Nanobody variants against DedD

The target is the bacterial cell division protein DedD: MSKRPTWDAYFLGLMHEVSKRATCDRGRSGCIVVQGKQIVCSGYVGSPPGLPHCDEVGHLMKKITDGAGNASDHCLRTIHAEQNAIAQAARHGISLEGATLYCRMEPCRRCAMLIMASGVKRVVCEKRYHSGQETREMFSAGGITLEVIEDVVLGYE

The starting nanobody, numbered sequentially along its chain: AVQLQASGGGFVQPGGSLRLSCAASGFLDDINYIGWFRQAPGKEREFVSAIIPGVDIPYYADSVKGRFTISRDNSKNTVYLQMNSLRAEDTATYYCAAAEGLSVRPRKFDYWGQGTQVTVSS

Backbone model:
Amino acid sequence: MSKRPTWDAYFLGLMHEVSKRATCDRGRSGCIVVQGKQIVCSGYVGSPPGLPHCDEVGHLMKKITDGAGNASDHCLRTIHAEQNAIAQAARHGISLEGATLYCRMEPCRRCAMLIMASGVKRVVCEKRYHSGQETREMFSAGGITLEVIEDVVLGYE
Amino acid sequence: AVQLQASGGGFVQPGGSLRLSCAASGFLDDINYIGWFRQAPGKEREFVSAIIPGVDIPYYADSVKGRFTISRDNSKNTVYLQMNSLRAEDTATYYCAAAEGLSVRPRKFDYWGQGTQVTVSS
Repeated sequence: MSKRPTWDAYFLGLMHEVSKRATCDRGRSGCIVVQGKQIVCSGYVGSPPGLPHCDEVGHLMKKITDGAGNASDHCLRTIHAEQNAIAQAARHGISLEGATLYCRMEPCRRCAMLIMASGVKRVVCEKRYHSGQETREMFSAGGITLEVIEDVVLGYE
Repeated sequence: AVQLQASGGGFVQPGGSLRLSCAASGFLDDINYIGWFRQAPGKEREFVSAIIPGVDIPYYADSVKGRFTISRDNSKNTVYLQMNSLRAEDTATYYCAAAEGLSVRPRKFDYWGQGTQVTVSS
């Protein structure tokens, strides 16, 4: 086999390494954002600076009902990996226009809105999000390419 | 062109183990996945497991997580599927396949090997 991974495979590997820093045991998630074959920012699931992490004090769970009436449990203590990556870009004055974002899960509705607003044009994720129908619709309407690796998430709406 | 040769199928009792091998040859530079699909008689071909060559990131169907392990031997261009705790429902023809795309859906795999039979029965 080739010893060099494809670019997408390489960035998925790096995203997995970032995911190891996550501070929430409900799912270790990391995110990287790439422009012109360069990583321009990254993020992982964690509480904002100055607040306790889930690993220290437990989850802050709340039921969230999506636009289709489906309820699911969400931890509100932590910032999602995608949100942290976009916040890093904002903090450092980094443009994300035209970028590709790599993450573990299909972005939730709020993350999808931030991704669209940031100028990202392509998203690669490993699994579908259970309430991801709105994200798929928004990305389609906004011309953002979404690529999902695993079929195992066929139960998402 | 990519060529894939699967081997290692056989007959095993429930709870037993088998190891499948997939030897890959040809031009592999654009391959994102090498992996395994299976098809039982009268059923659709379904995803089992895949690995990203070079970075060795594995993916598994929910039905096999914790029981099957995919791995790679770079020196031999070979992908292995270690199948433990086998059940009757694992009985199928197992196919090695490779993809240039990022999806693990069967329709997105570009290259297919010949099948190897796995039979789990008392």

All structures and binding outcomes here are computed predictions, and none has been measured.

Trial 1. What happens when we change the binder's leucine 28 to isoleucine in CDR1? Result: The replacement is expected to hurt, so the starting design remains the incumbent. Leu28 rests against target Met1, whereas the variant has no reliable placement. Branching nearer the backbone may spoil that fit.

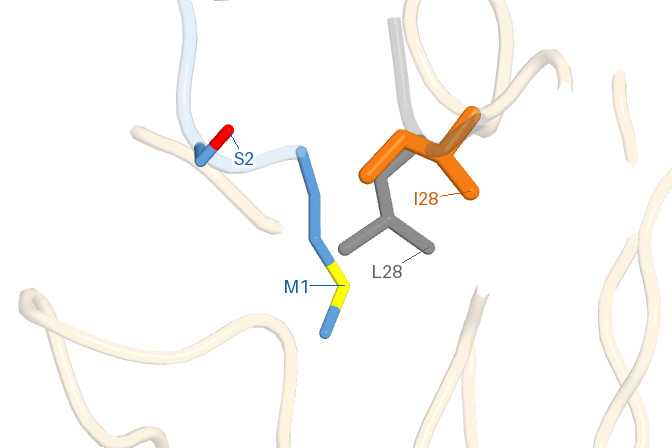
Leucine 28 to isoleucine, with the old side chain gray, the new one orange, and target Met1 and Ser2 blue. Dashes in these pictures mark polar contacts in a single prediction; the text counts only contacts that most of the models share.

Trial 2. What about proline 53 to leucine in CDR2? Result: It comes out far ahead in the prediction and becomes the incumbent. Pro53 only grazes target Pro5, while Leu53 lies against target Lys3. Binder Ile31 gains a backbone hydrogen bond to that lysine, although binder Ile57 loses target Leu12. Leucine's reach and freer backbone plausibly help the loops settle against the target's N-terminal stretch.

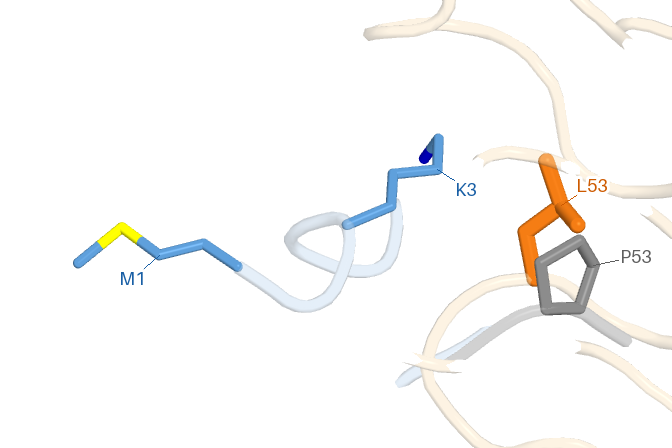
Proline 53 to leucine, with target Met1 and Lys3.

Trial 3. How does valine 55 to leucine fare in the same loop? Result: The predicted effect is strongly negative. Val55 nestles against target Pro5 and Ala9, and with leucine the model finds no dependable arrangement. There may be too little room beside the target helix for an extra carbon.

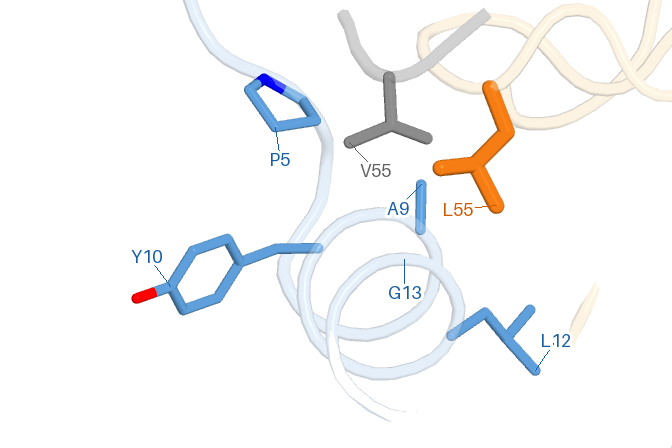
Valine 55 to leucine, with target Pro5, Ala9 and Gly13.

Trial 4. What if we combine aspartate 30 to serine, glycine 54 to leucine, leucine 102 to phenylalanine and arginine 107 to threonine? Result: This variant is far less likely to bind, by the model. In the incumbent's CDR3, Leu102 contacts target Asp8, Val124 and Glu147, and Arg107 forms a salt bridge with target Glu157. Crowding or lost charge pairing could matter, but the variant's placement is uncertain and no replacement can be blamed individually.

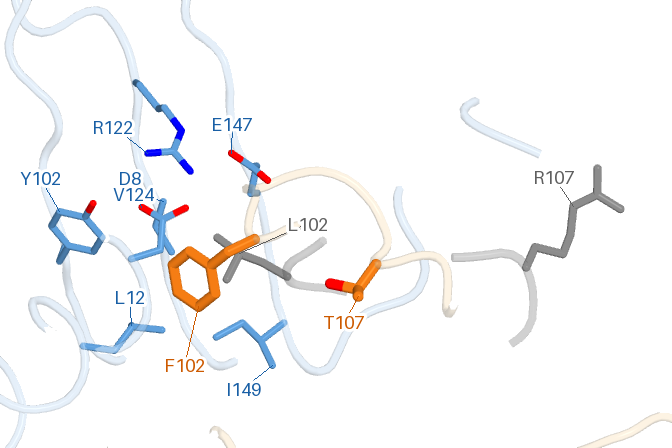
Leucine 102 to phenylalanine and arginine 107 to threonine, overlaid on the earlier pose, with target Asp8, Val124 and Glu147.

Trial 5. What does arginine 105 to serine do in CDR3? Result: Predicted binding is essentially unchanged, and the incumbent stays. Arg105 touches target Asp151 and forms a salt bridge with target Glu157. Serine makes no lasting contact, and binder Arg107 also loses its bridge to that glutamate. These charge pairs seem to contribute little, perhaps because water competes for them.

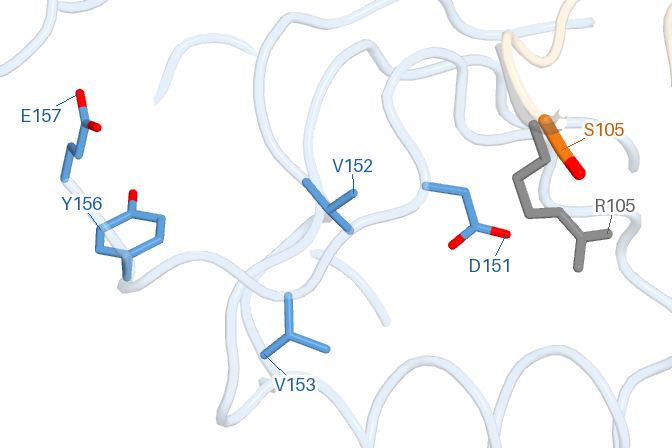
Arginine 105 to serine, with target Asp151 and Glu157.

Trial 6. And next door, valine 104 to tyrosine? Result: This is predicted to impair binding severely. Val104 sits against target Ile149 and Glu150, with a hydrogen bond joining its backbone to that of Ile149. Tyr104 merely brushes target Val152, and new framework contacts with target Val153 and Met1 do not compensate. The bulky ring probably disrupts the backbone pairing.

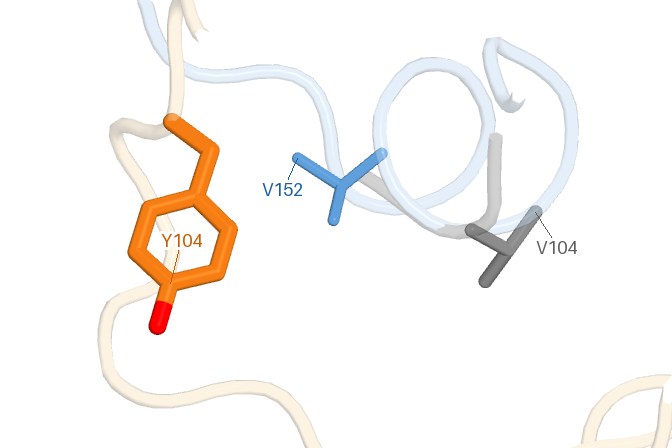
Valine 104 to tyrosine, with the old binder overlaid on the new pose and target Val152 shown.

Trial 7. What follows from isoleucine 57 to threonine with arginine 105 to methionine? Result: The pair falls far behind in the prediction. The incumbent's Ile57 leans on target His16 and its Arg105 pairs with target Glu157, but the variant cannot be placed reliably. Since serine is tolerated at 105, suspicion falls on the threonine, though this trial cannot separate the two.

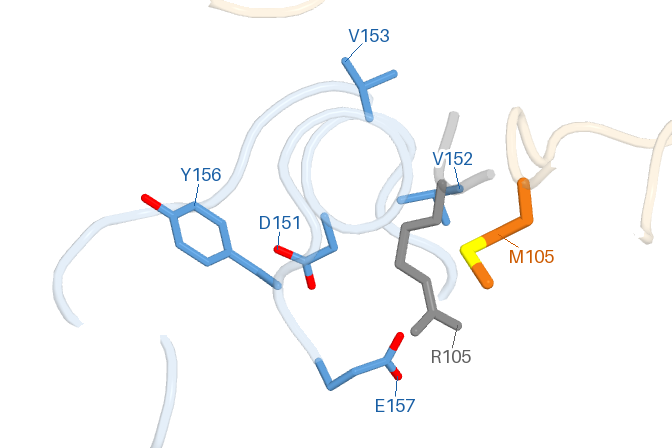
Arginine 105 to methionine, with target Asp151, Val152 and Glu157.

Trial 8. How does CDR2 respond to isoleucine 52 to phenylalanine and glycine 54 to tryptophan? Result: Together they are expected to hurt greatly. Ile52 fits against Ala9 and Leu12 of the target helix, while Gly54 skims target Lys3 and Pro5. No convincing complex emerges, possibly because two aromatic side chains overfill this space.

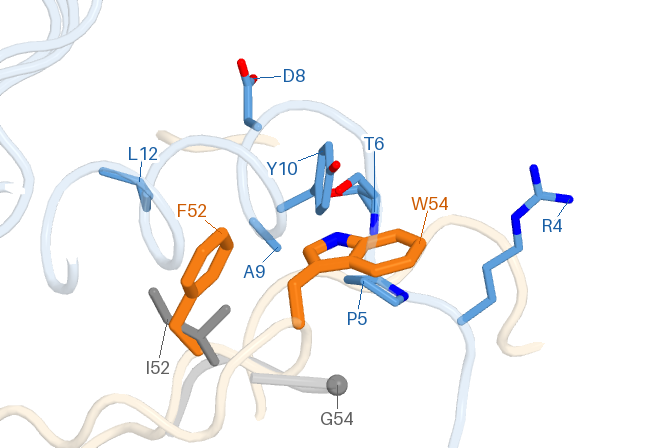
Isoleucine 52 to phenylalanine and glycine 54 to tryptophan, overlaid on the earlier pose, with target Pro5, Ala9 and Leu12.

Trial 9. What of isoleucine 31 to alanine, leucine 53 to isoleucine, leucine 102 to glutamate and arginine 105 to histidine? Result: By the model, binding becomes much less likely. In the incumbent, Ile31 and Leu53 hold target Lys3, and Leu102 lies by target Asp8 and Glu147. Those acids might repel a glutamate, but with four replacements and no trustworthy structure, the cause stays open.

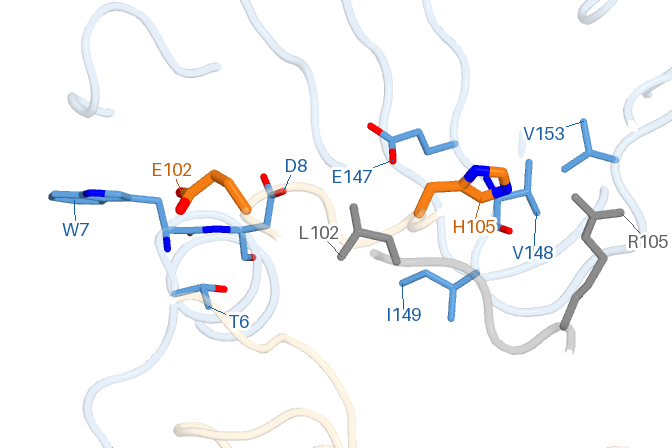
Leucine 102 to glutamate and arginine 105 to histidine, overlaid on the earlier pose, with target Asp8, Glu147 and Val153.

Trial 10. What does isoleucine 57 to threonine do alone? Result: Its predicted effect is large and negative. Ile57 covers target His16, and the smaller, polar threonine leaves the binder without a settled position. Nonpolar bulk appears important here, and this replacement could by itself account for trial 7.

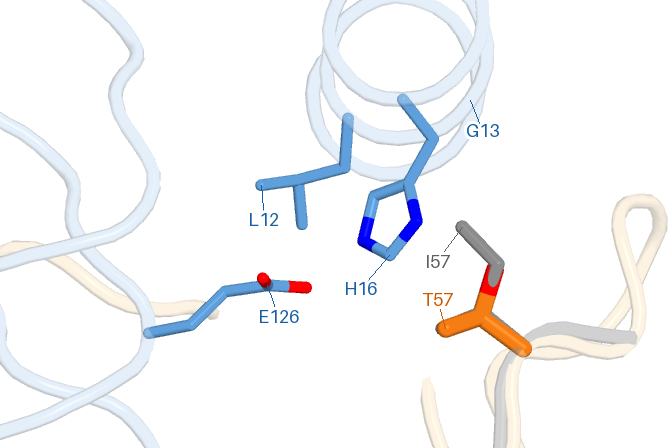
Isoleucine 57 to threonine, overlaid on the earlier pose, with target Leu12, His16 and Glu126.

Trial 11. Where do aspartate 29 to glycine, aspartate 30 to arginine, isoleucine 52 to threonine and glycine 54 to alanine take us? Result: The variant comes out far behind in the prediction. Binder Asp29, Asp30 and Gly54 lightly touch the target's N-terminal stretch, while Ile52 meets target Ala9 and Leu12. Threonine may suit that nonpolar patch poorly, but it is not tested alone, and the modelled complex is unreliable.

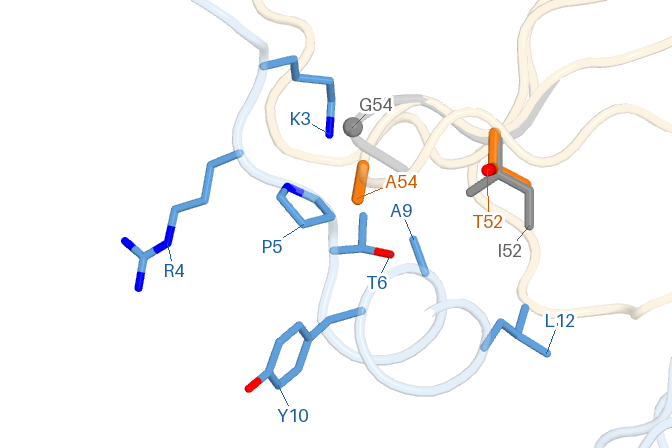
Isoleucine 52 to threonine and glycine 54 to alanine, overlaid on the earlier pose, with target Pro5, Ala9 and Leu12.

Trial 12. What if tyrosine 33 to leucine, in CDR1, accompanies arginine 105 to serine? Result: The pair is expected to help, giving a new incumbent. Position 33 loses a faint contact with target Ile149, and Ser105 only grazes target Val152, with both salt bridges to target Glu157 gone. However, binder Ile57 and Leu102 now reach target Leu12, and Leu102 also meets target Ile149. Serine alone was neutral, so Leu33, by itself or with Ser105, may allow closer nonpolar packing.

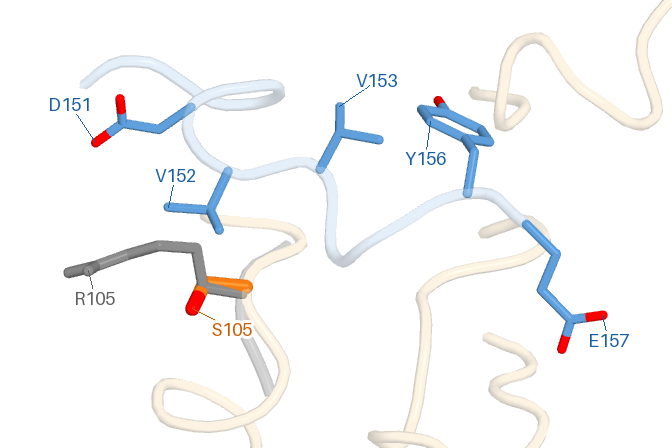
Arginine 105 to serine, with target Asp151, Val152 and Glu157.

Trial 13. How do serine 105 to isoleucine and proline 106 to phenylalanine fare? Result: They are predicted to impair binding sharply. Ser105 hardly touches target Val152 and Pro106 has no consistent partner, so lost contacts do not explain why the variant lacks a credible placement. The shape of CDR3 may change.

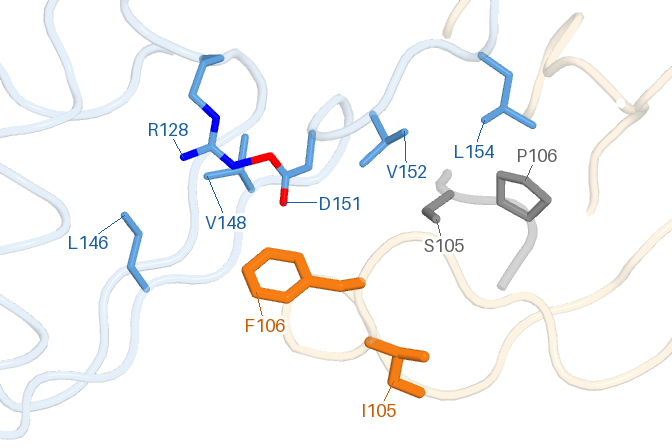
Serine 105 to isoleucine and proline 106 to phenylalanine, overlaid on the earlier pose, with target Asp151, Val152 and Leu154.

Trial 14. What comes of leucine 33 to tyrosine, isoleucine 52 to leucine, serine 103 to arginine and valine 104 to leucine? Result: The predicted effect is positive, and all four enter the incumbent. Where Ser103 made glancing contacts, Arg103 forms a salt bridge with target Asp151 and hydrogen bonds to the backbone of target Asp151 and Val153. Leu52 keeps target Ala9 and adds Leu12, Leu104 preserves the backbone bond to target Ile149, and Tyr33 brushes that residue again. The packing gained in trial 12 disappears. Arginine plausibly suits this acidic loop, but the credit belongs to the set.

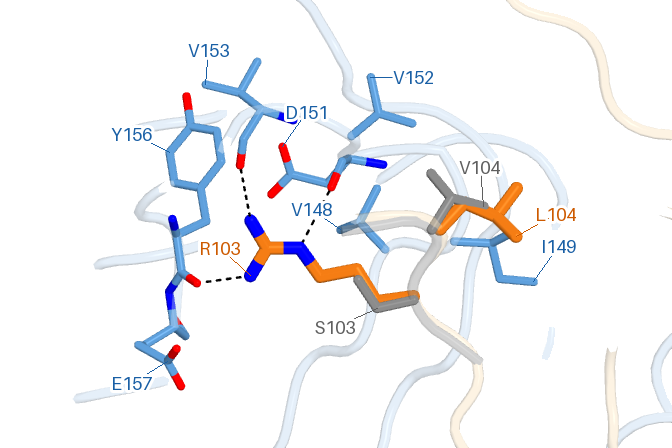
Serine 103 to arginine and valine 104 to leucine, with target Ile149, Asp151 and Val153.

Trial 15. What happens with aspartate 30 to tyrosine, glycine 54 to phenylalanine, valine 55 to phenylalanine and tyrosine 59 to asparagine? Result: The combination is expected to hurt badly, and the incumbent stays. Phe54 meets target Pro5 and Phe55 lies along the target helix, but binder Asp29, Ile31 and Leu53 all release target Lys3. Asn59 hydrogen bonds to target Glu150, giving up tyrosine's contacts with target Glu126 and Ile149. These losses probably outweigh the new packing.

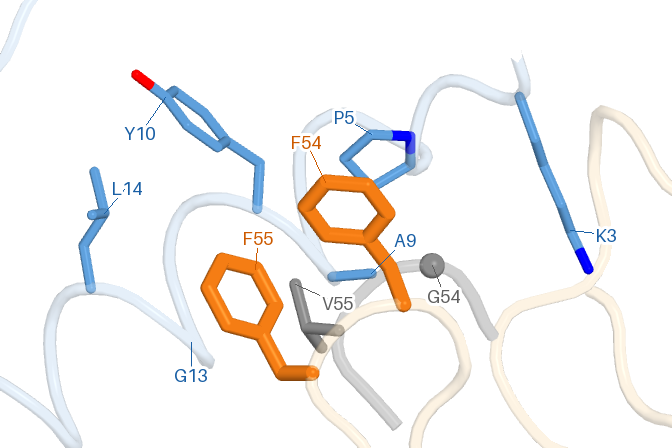
Glycine 54 to phenylalanine and valine 55 to phenylalanine, with target Lys3, Pro5, Ala9 and Tyr10.

The best design comes from trial 14 and is far ahead of the start in the prediction. It has a confidently modelled interface and differs by Leu52, Leu53, Arg103, Leu104 and Ser105: AVQLQASGGGFVQPGGSLRLSCAASGFLDDINYIGWFRQAPGKEREFVSAILLGVDIPYYADSVKGRFTISRDNSKNTVYLQMNSLRAEDTATYYCAAAEGLRLSPRKFDYWGQGTQVTVSS

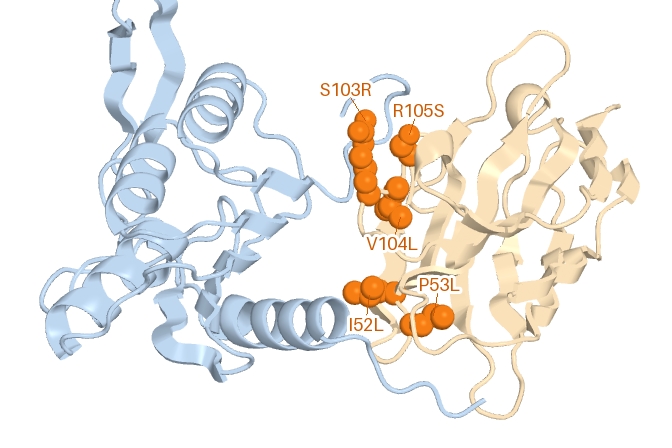
The final complex, with the target pale blue, the binder pale orange, and side chains that differ from the start as orange spheres.

What, then, does DedD want from a binder? At the target's Met1 and Lys3, the predictions favor binder Leu28 and Leu53, supported by backbone hydrogen bonds from positions 29 and 31. Along the target helix from Asp8 to His16, they favor aliphatic side chains: leucine or isoleucine at 52, valine at 55, isoleucine at 57 and leucine at 102. Around target Glu126 and Ile149 to Val153, they favor a binder combining Tyr59, Arg103 and a valine or leucine at 104 that preserves backbone pairing. Serine suffices at 105.

The predictions disfavor isoleucine at 28, leucine at 55, threonine at 57 and tyrosine at 104. Every variant replacing binder Gly54 or Leu102 also falls far behind, though always alongside other replacements.